A phenylalanine on a target helix marked one side of the binding site, which ran past a cluster of aspartates to a loop carrying a histidine. The target was a polymerase nucleotidyl transferase domain-containing protein from Hyphomicrobiales, and its partner was an 86-residue minibinder. All structures and changes in binding were predicted, not measured.

Target sequence: MNRTEALKRLRAFTGALKERGATSLYLFGSTSRNEANSQSDLDLFLDYNPRSKFSAFDLVAAKRLLQEGLGVDVDLTTRSGLHPLIRKKVEAEATRVF

Starting binder: FEKSPEELFWATLERVFRRHPEHKRAFIEAKENSEAPEDFPELVNIMYRQFKRIIKELERQEGDPSDERAIDVAEDYLIEQIEFLQ

The two are predicted to dock like this:
């Protein structure tokens, strides 16, 4: 899946992800760089409202929703789940979906 | 590294549990409180995938880092992920 197709398909999940508590979604990794092949994971991170009831299991549910809807492996985490060692590099290549 | 990525992940987690019994309990409670049998393993897989990114980047930056170096770098990450379970 190329970058443009990924962004288009991901935007269809905006409502469902916001209902789960996400405030943003970002695409990064090989798909964001237009280097993905048919075996590549779709690399994503999201923000959520820290005052909400958003939990680790909501993250699992969001990942499952995306994987089932897109038919590809999804690697989903939160912004704070990006270790400082990698965060700057990831954020520099990230594209905001919503 | 001498250990595999999986071995490094579990070694790091073991250090967290040894140094922070409260985080060990939180991890166990999250497993026990999972509504579906696949949810907790998937949560652990999310942690492990990010752990792999961490040690891959460490290797890229330092060439041939020690196993202890990888454990040191990733320990705070795993603590934060376990706190997210709470």
């Amino acid at each position: 899946m190329n970058r443009t197709e990924a962004l288009k398909r991901l935007r269809a999940f905006t409502g469902a992800l916001k209902e789960r508590g996400a405030t943003s979604l970002y695409l990064f990794g090989s798909t964001s760089r237009n280097e993905a092949n048919s075996q590549s994971d779709l690399d994503l991170f999201l923000d959520y409202n820290p005052r909400s009831k958003f939990s680790a299991f909501d993250l699992v549910a969001a990942k499952r929703l995306l994987q089932e809807g897109l038919g590809v492996d999804v690697d989903l985490t939160t912004r704070s789940g990006l270790h400082p060692l990698i965060r700057k590099k990831v954020e520099a290549e990230a594209t905001r979906v919503f | 590294f001498e250990k595999s990525p999986e071995e490094l992940f579990w070694a790091t987690l073991e250090r967290v549990f040894r140094r922070h019994p409260e985080h060990k309990r939180a991890f166990i409670e999250a497993k026990e409180n999972s509504e579906a049998p696949e949810d907790f393993p998937e949560l652990v897989n999310i942690m492990y995938r990010q752990f792999k990114r961490i040690i891959k980047e460490l290797e890229r930056q330092e060439g041939d880092p020690s196993d202890e170096r990888a454990i040191d770098v990733a320990e705070d990450y795993l603590i934060e992920q376990i706190e997210f379970l709470q």

The binder's third helix supplied most of the starting interface, reaching from target Phe57 across Asp75 to His83. On its fourth helix, Tyr77 lay against the histidine's loop, and Phe84 nestled among target Tyr48, Phe54, Ser55, Ala56 and Thr78. Each trial mutated the best design so far, called the parent.

The binder bearing A26I and S34A was predicted to outperform the starting design. Binder position 26, in the second helix, had no steady target contact before or after, while loop position 34 kept touching target Phe57 as it lost its hydroxyl. Alanine may have suited that nonpolar ring better, but binder Tyr77 also gained a hydrogen bond to the backbone of target Gly81, and neither mutation was tested alone. Both were carried forward.

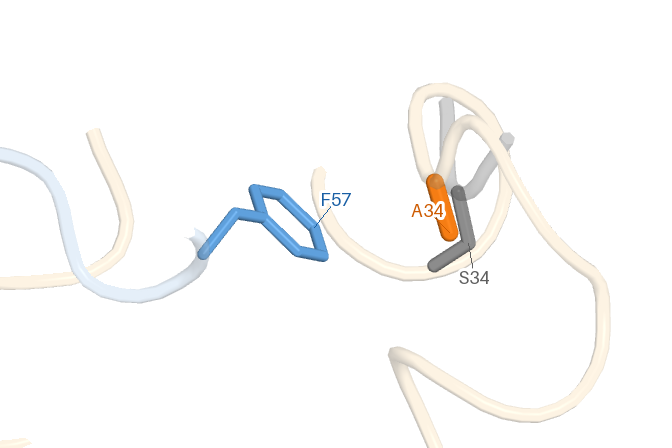
S34A is shown beside target Phe57, with the old side chain gray, the new one orange and the target residue blue. Dashes in these pictures mark polar contacts in a single prediction; a bond that most other predictions lack is treated as absent in the text.

For R53F with Y77L, the predicted outcome was a large loss of affinity. Binder Phe53 kept the arginine's contacts with target Phe28 and Ile86 but not its salt bridges to Asp43 and Asp75, and nearby binder Gln50 lost its hydrogen bond to target Asp75. Binder Leu77 still met target His83 but no longer reached Gly81. A rigid ring beside the aspartates, the missing ring at position 77, or both could have been responsible.

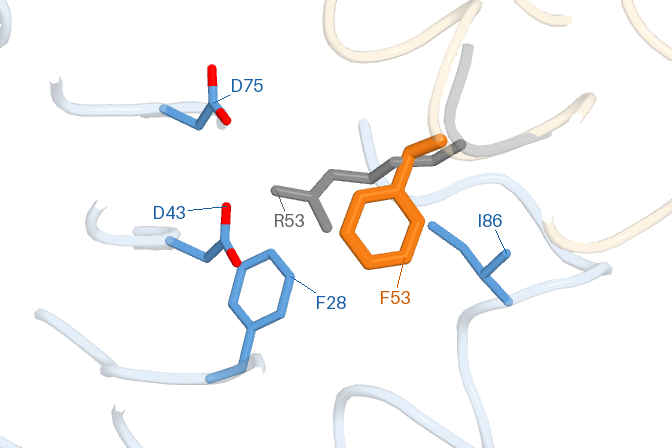
R53F is shown with target Phe28, Asp43, Asp75 and Ile86.

The variant with I54K and Y77Q was judged a severely impaired binder in the prediction. In the parent, Ile54 and Tyr77 both rested against target His83. Replacing them with charged and polar side chains plausibly removed a largely nonpolar seat for that ring. The variant could not be placed reliably on the target, so its contacts were unknown.

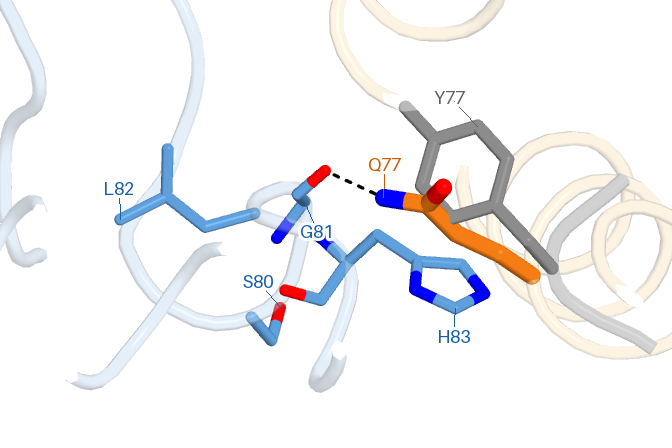
Y77Q is shown with target Ser80, Gly81, Leu82 and His83.

Modelling placed D39E with E42D below the parent. Both third-helix mutations preserved charge and changed reach. The longer Glu39 stayed on target Phe57 but lost the salt bridge to Arg64, while the shorter Asp42 stayed on target Val60 and switched its pairing from Lys63 to Arg64. Binder Ala34 also came off the target phenylalanine. Keeping the same charges was apparently not enough to preserve the fit.

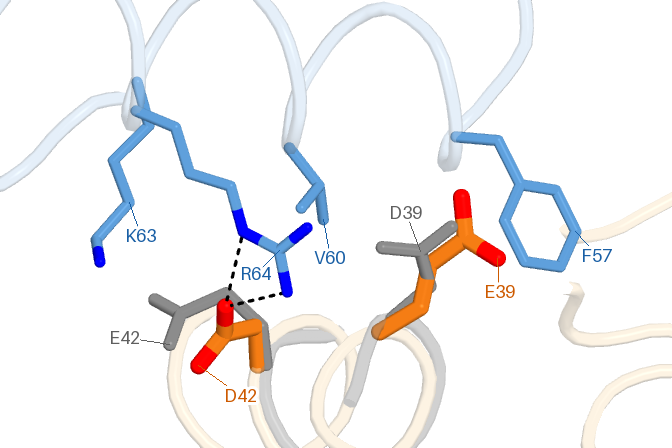
E42D and D39E are shown with target Phe57, Val60, Lys63 and Arg64.

The binder carrying I46Y and Q50Y was predicted to underperform the parent. Midway along the third helix, Tyr46 kept contact with target Leu59, left Lys63 and formed a hydrogen bond to Thr77. Binder Tyr50 lay against target Asp75 and Thr77 without the glutamine's hydrogen bond to the aspartate. Two large rings may have fitted poorly against this target strand, despite the new bond.

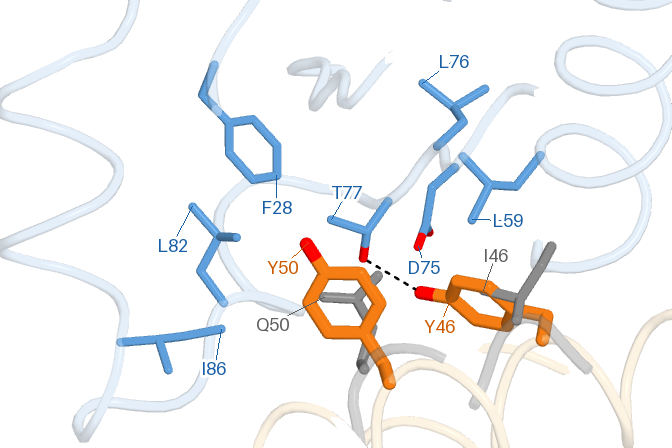
Q50Y and I46Y are shown with target residues including Leu59, Asp75 and Thr77.

For A34Q with F40L, the computed result was a loss of affinity. Binder Gln34 touched target Phe57 as alanine had, and binder Leu40 only grazed it, like the phenylalanine it replaced. Binder Leu58 even gained contact with target Leu85. These contacts did not explain the decline.

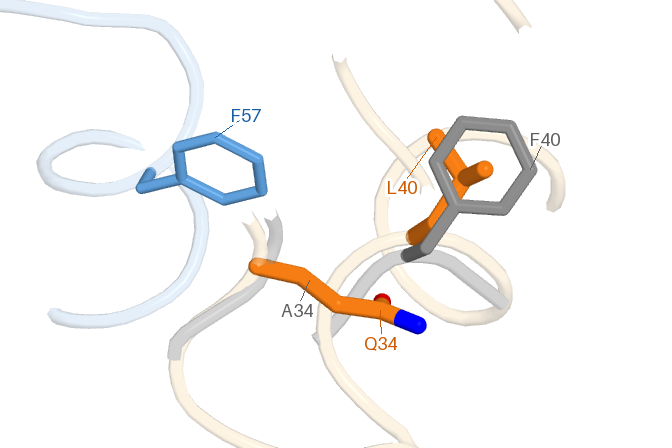
A34Q and F40L are shown beside target Phe57.

The predicted verdict on E42H with Q61H was a greatly impaired binder. Binder His42 lay against target Val60 and Arg64, giving up the glutamate's salt bridge to Lys63. Binder position 61 only brushed target Leu85 in either form. Farther away, binder Tyr77 lost its hydrogen bond to target Gly81, so the damage could not be assigned to one mutation or contact.

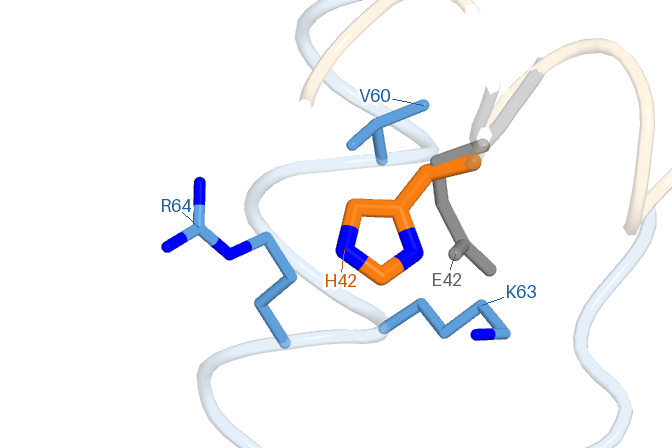
E42H is shown with target Val60, Lys63 and Arg64.

The calculation ranked L43A above the parent. On the third helix, Leu43 had pressed against target Ala56, Phe57 and Val60, which alanine scarcely reached. Yet binder Ala30 and Phe40 now settled against target Phe57, and binder Leu58 met target Leu85. The leucine may have held the surfaces apart, so that trimming one side chain let others fit. The mutation was kept.

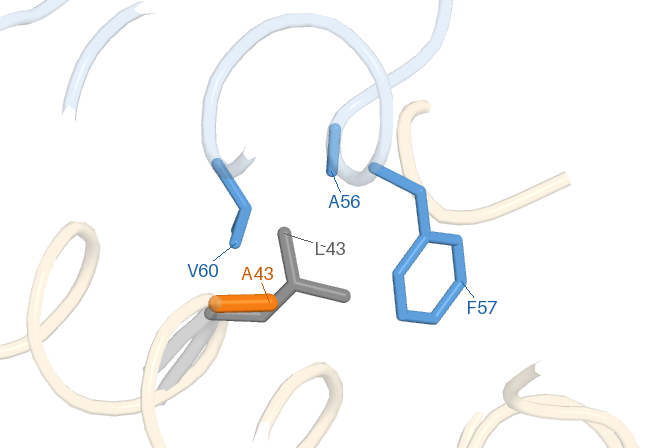
L43A is shown with target Ala56, Phe57 and Val60.

The binder bearing R53W and E83D fell short of this new parent in predicted binding. Binder Trp53 retained contact with target Phe28 and Ile86 and replaced the arginine's salt bridges with a hydrogen bond to Asp75. Binder position 83 made no steady contact either way. As with R53F, binder Gln50 lost its bond to target Asp75, suggesting that a ring at position 53 disturbed its neighbour, though neither aromatic was tested alone.

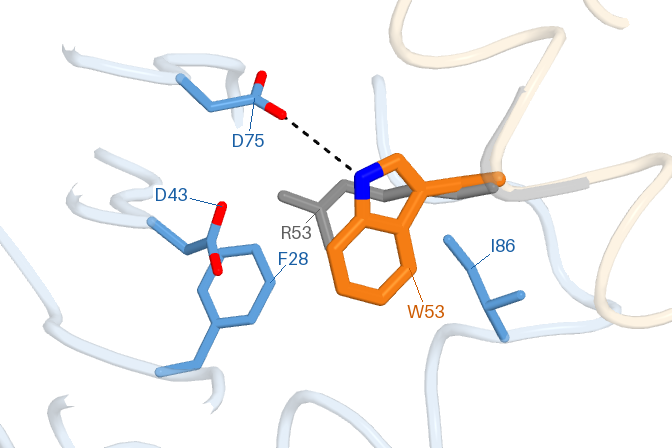
R53W is shown with target Phe28, Asp43, Asp75 and Ile86.

For Q61R with Y77W, the predicted outcome was a gain of affinity. Where glutamine had hardly reached target Leu85, the longer Arg61 lay against it and hydrogen-bonded to its backbone. Binder Trp77 stayed on target His83 and bonded to the backbone of Gly81, which the tyrosine in this parent only touched. Both new side chains could offer a loop a hydrogen-bond donor along with nonpolar surface, so either might have helped. Both were carried forward.

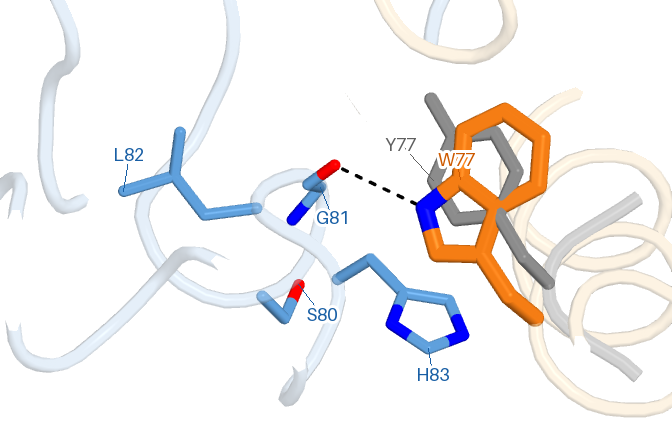
Y77W is shown with target Ser80, Gly81, Leu82 and His83.

The variant with A30Y and A34Y was modelled as a much weaker binder. Both alanines had touched target Phe57. Tyr30, on the binder's second helix, still did, but Tyr34 in the loop lost steady contact, and binder Phe40 also left the ring. The space around the target phenylalanine was probably too tight for this much added bulk.

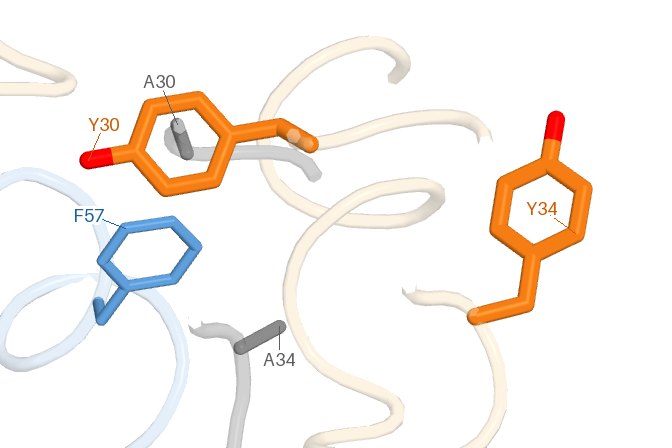
A30Y and A34Y are shown beside target Phe57.

Modelling put E42R with E57D about level with the parent. Binder Arg42 kept contact with target Val60 but lost the Lys63 salt bridge and brought positive charge beside target Arg64, which lost its pairing with binder Asp39. The shorter binder Asp57 touched target Ile86 but no longer Leu85. The contacts did not explain this tolerance, but the bridge to target Lys63 appeared dispensable here.

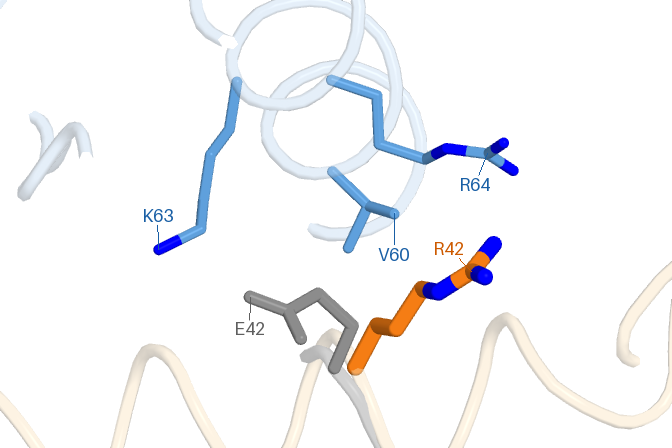
E42R is shown with target Val60, Lys63 and Arg64.

The binder bearing W10E and H23K was predicted to perform like the parent. These positions lay in its first and second helices and had no steady contact with the target before or after, which probably explained why such marked chemical changes mattered so little. The parent was retained.

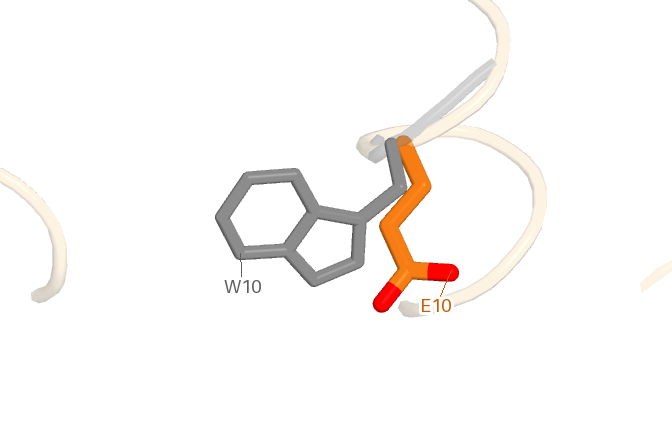
W10E is shown with no target residue close enough to be drawn.

For A30K, the computed affinity was essentially unchanged. Binder Lys30 touched target Phe57 as alanine had, while binder Ala34 left that ring and the binder's own Leu85 reached it. Lysine's flexible hydrocarbon stem may have stood in for the methyl group without adding any advantage.

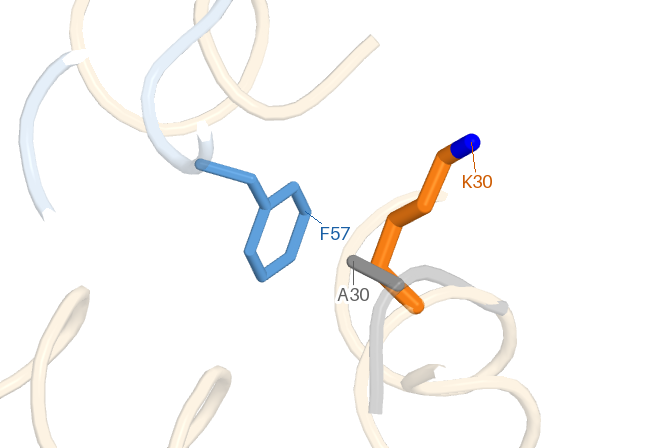
A30K is shown beside target Phe57.

The variant with I54T and R61T emerged from the prediction as an equivalent binder. Binder Thr54, branched like isoleucine, maintained contact with target His83, whereas binder Thr61 lost both the packing and the hydrogen bond to target Leu85. This hinted that Trp77 had mattered more than Arg61 in their joint gain, although the accompanying mutation left that uncertain.

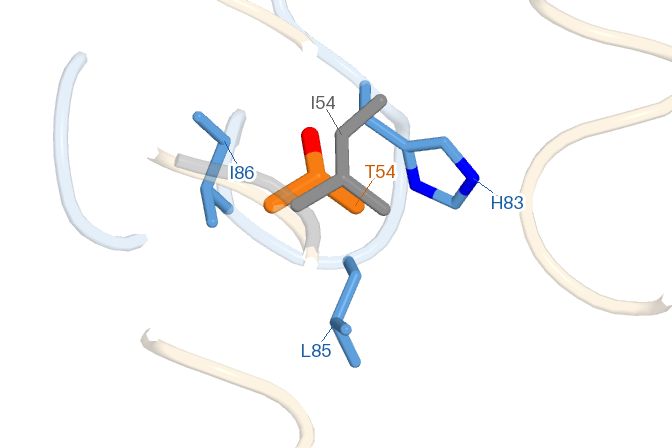
I54T is shown with target His83, Leu85 and Ile86.

The calculation placed R53N roughly level with the parent. Binder Asn53 only skimmed target Asp75 and Ile86, giving up the arginine's packing and its salt bridges to target Asp43 and Asp75. Those bridges may have brought little net benefit, since charged groups must shed water to pair. The earlier losses with aromatics here were therefore more plausibly due to bulk or to their partner mutations.

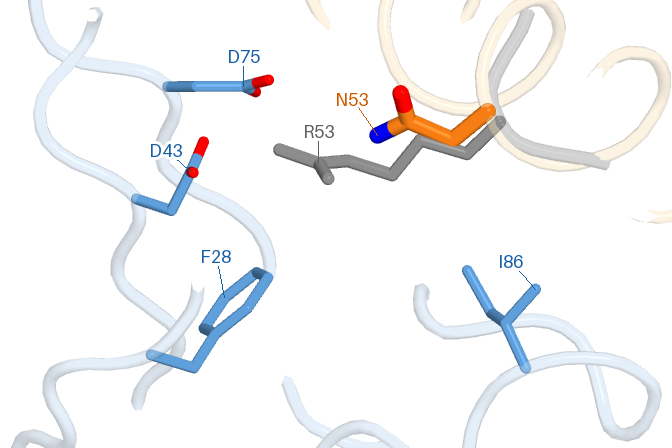
R53N is shown with target Phe28, Asp43, Asp75 and Ile86.

The binder carrying A36S performed much like the parent in the model. This loop position made no lasting contact with the target as alanine or serine, so the added hydroxyl presumably had nothing there to engage.

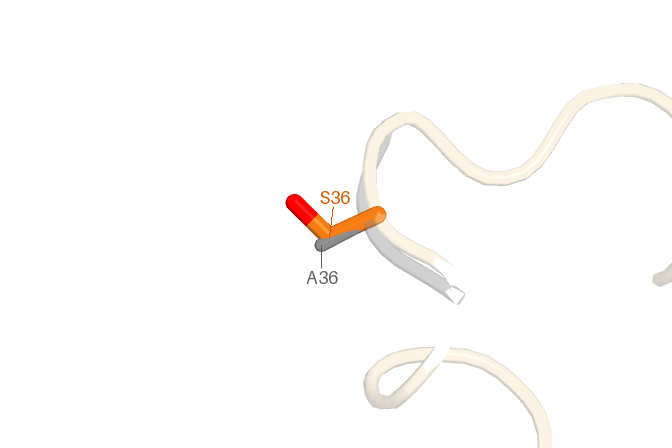
A36S is shown with no target residue near enough to be drawn.

For A30G, the prediction was no appreciable change in affinity. Without its methyl group, binder position 30 only grazed target Phe57, while binder Leu85 gained contact with the ring. The alanine's contribution was probably small or easily replaced, and the parent stayed as it was.

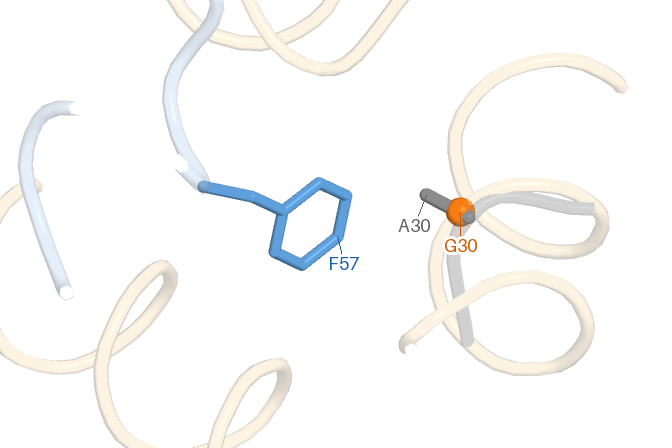
A30G is shown beside target Phe57.

The best design overall came from the tenth trial and carried A26I, S34A, L43A, Q61R and Y77W. Its predicted binding was far better than that of the start, and its interface was modelled with confidence.

Final binder: FEKSPEELFWATLERVFRRHPEHKRIFIEAKENAEAPEDFPEAVNIMYRQFKRIIKELERREGDPSDERAIDVAEDWLIEQIEFLQ

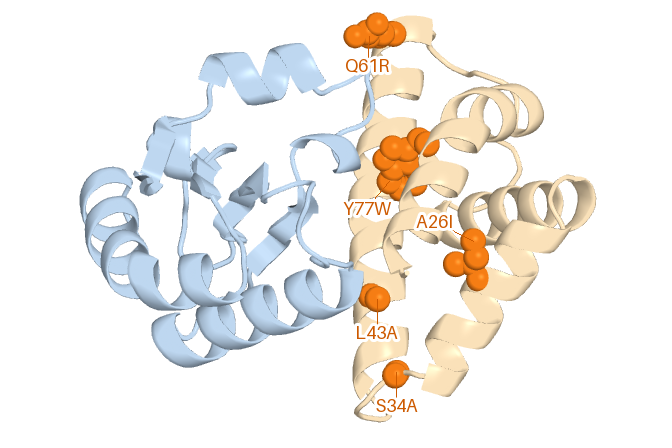
The final complex is shown with the target pale blue, the binder pale orange and the side chains that differ from the start as orange spheres.

Around target Phe57, the predictions favored small side chains at binder positions 34 and 43, with the clearest evidence for Ala43. Binder position 30 accepted glycine or lysine, but paired tyrosines at 30 and 34 fared badly. At the target's Gly81 and His83, the favored binders had an aromatic hydrogen-bond donor at position 77 and a branched, uncharged residue at 54. Both variants that removed the ring at 77 did far worse, each alongside another mutation.

Between these patches, the predictions favored keeping binder Asp39 by target Arg64, aliphatic Ile46 on target Leu59, and polar Gln50 bonded to target Asp75. Variants with aromatic rings at binder positions 46, 50 or 53 were disfavored, as were the pairs containing aspartate or histidine at 42. Binder Phe84 filled a broad pocket but was never varied, so its importance rested on the structure alone. Such appearances deserved caution, because the salt bridges of binder Glu42 and Arg53 and the hydrogen bond of Arg61 were each lost in a variant predicted to bind about as well as its parent.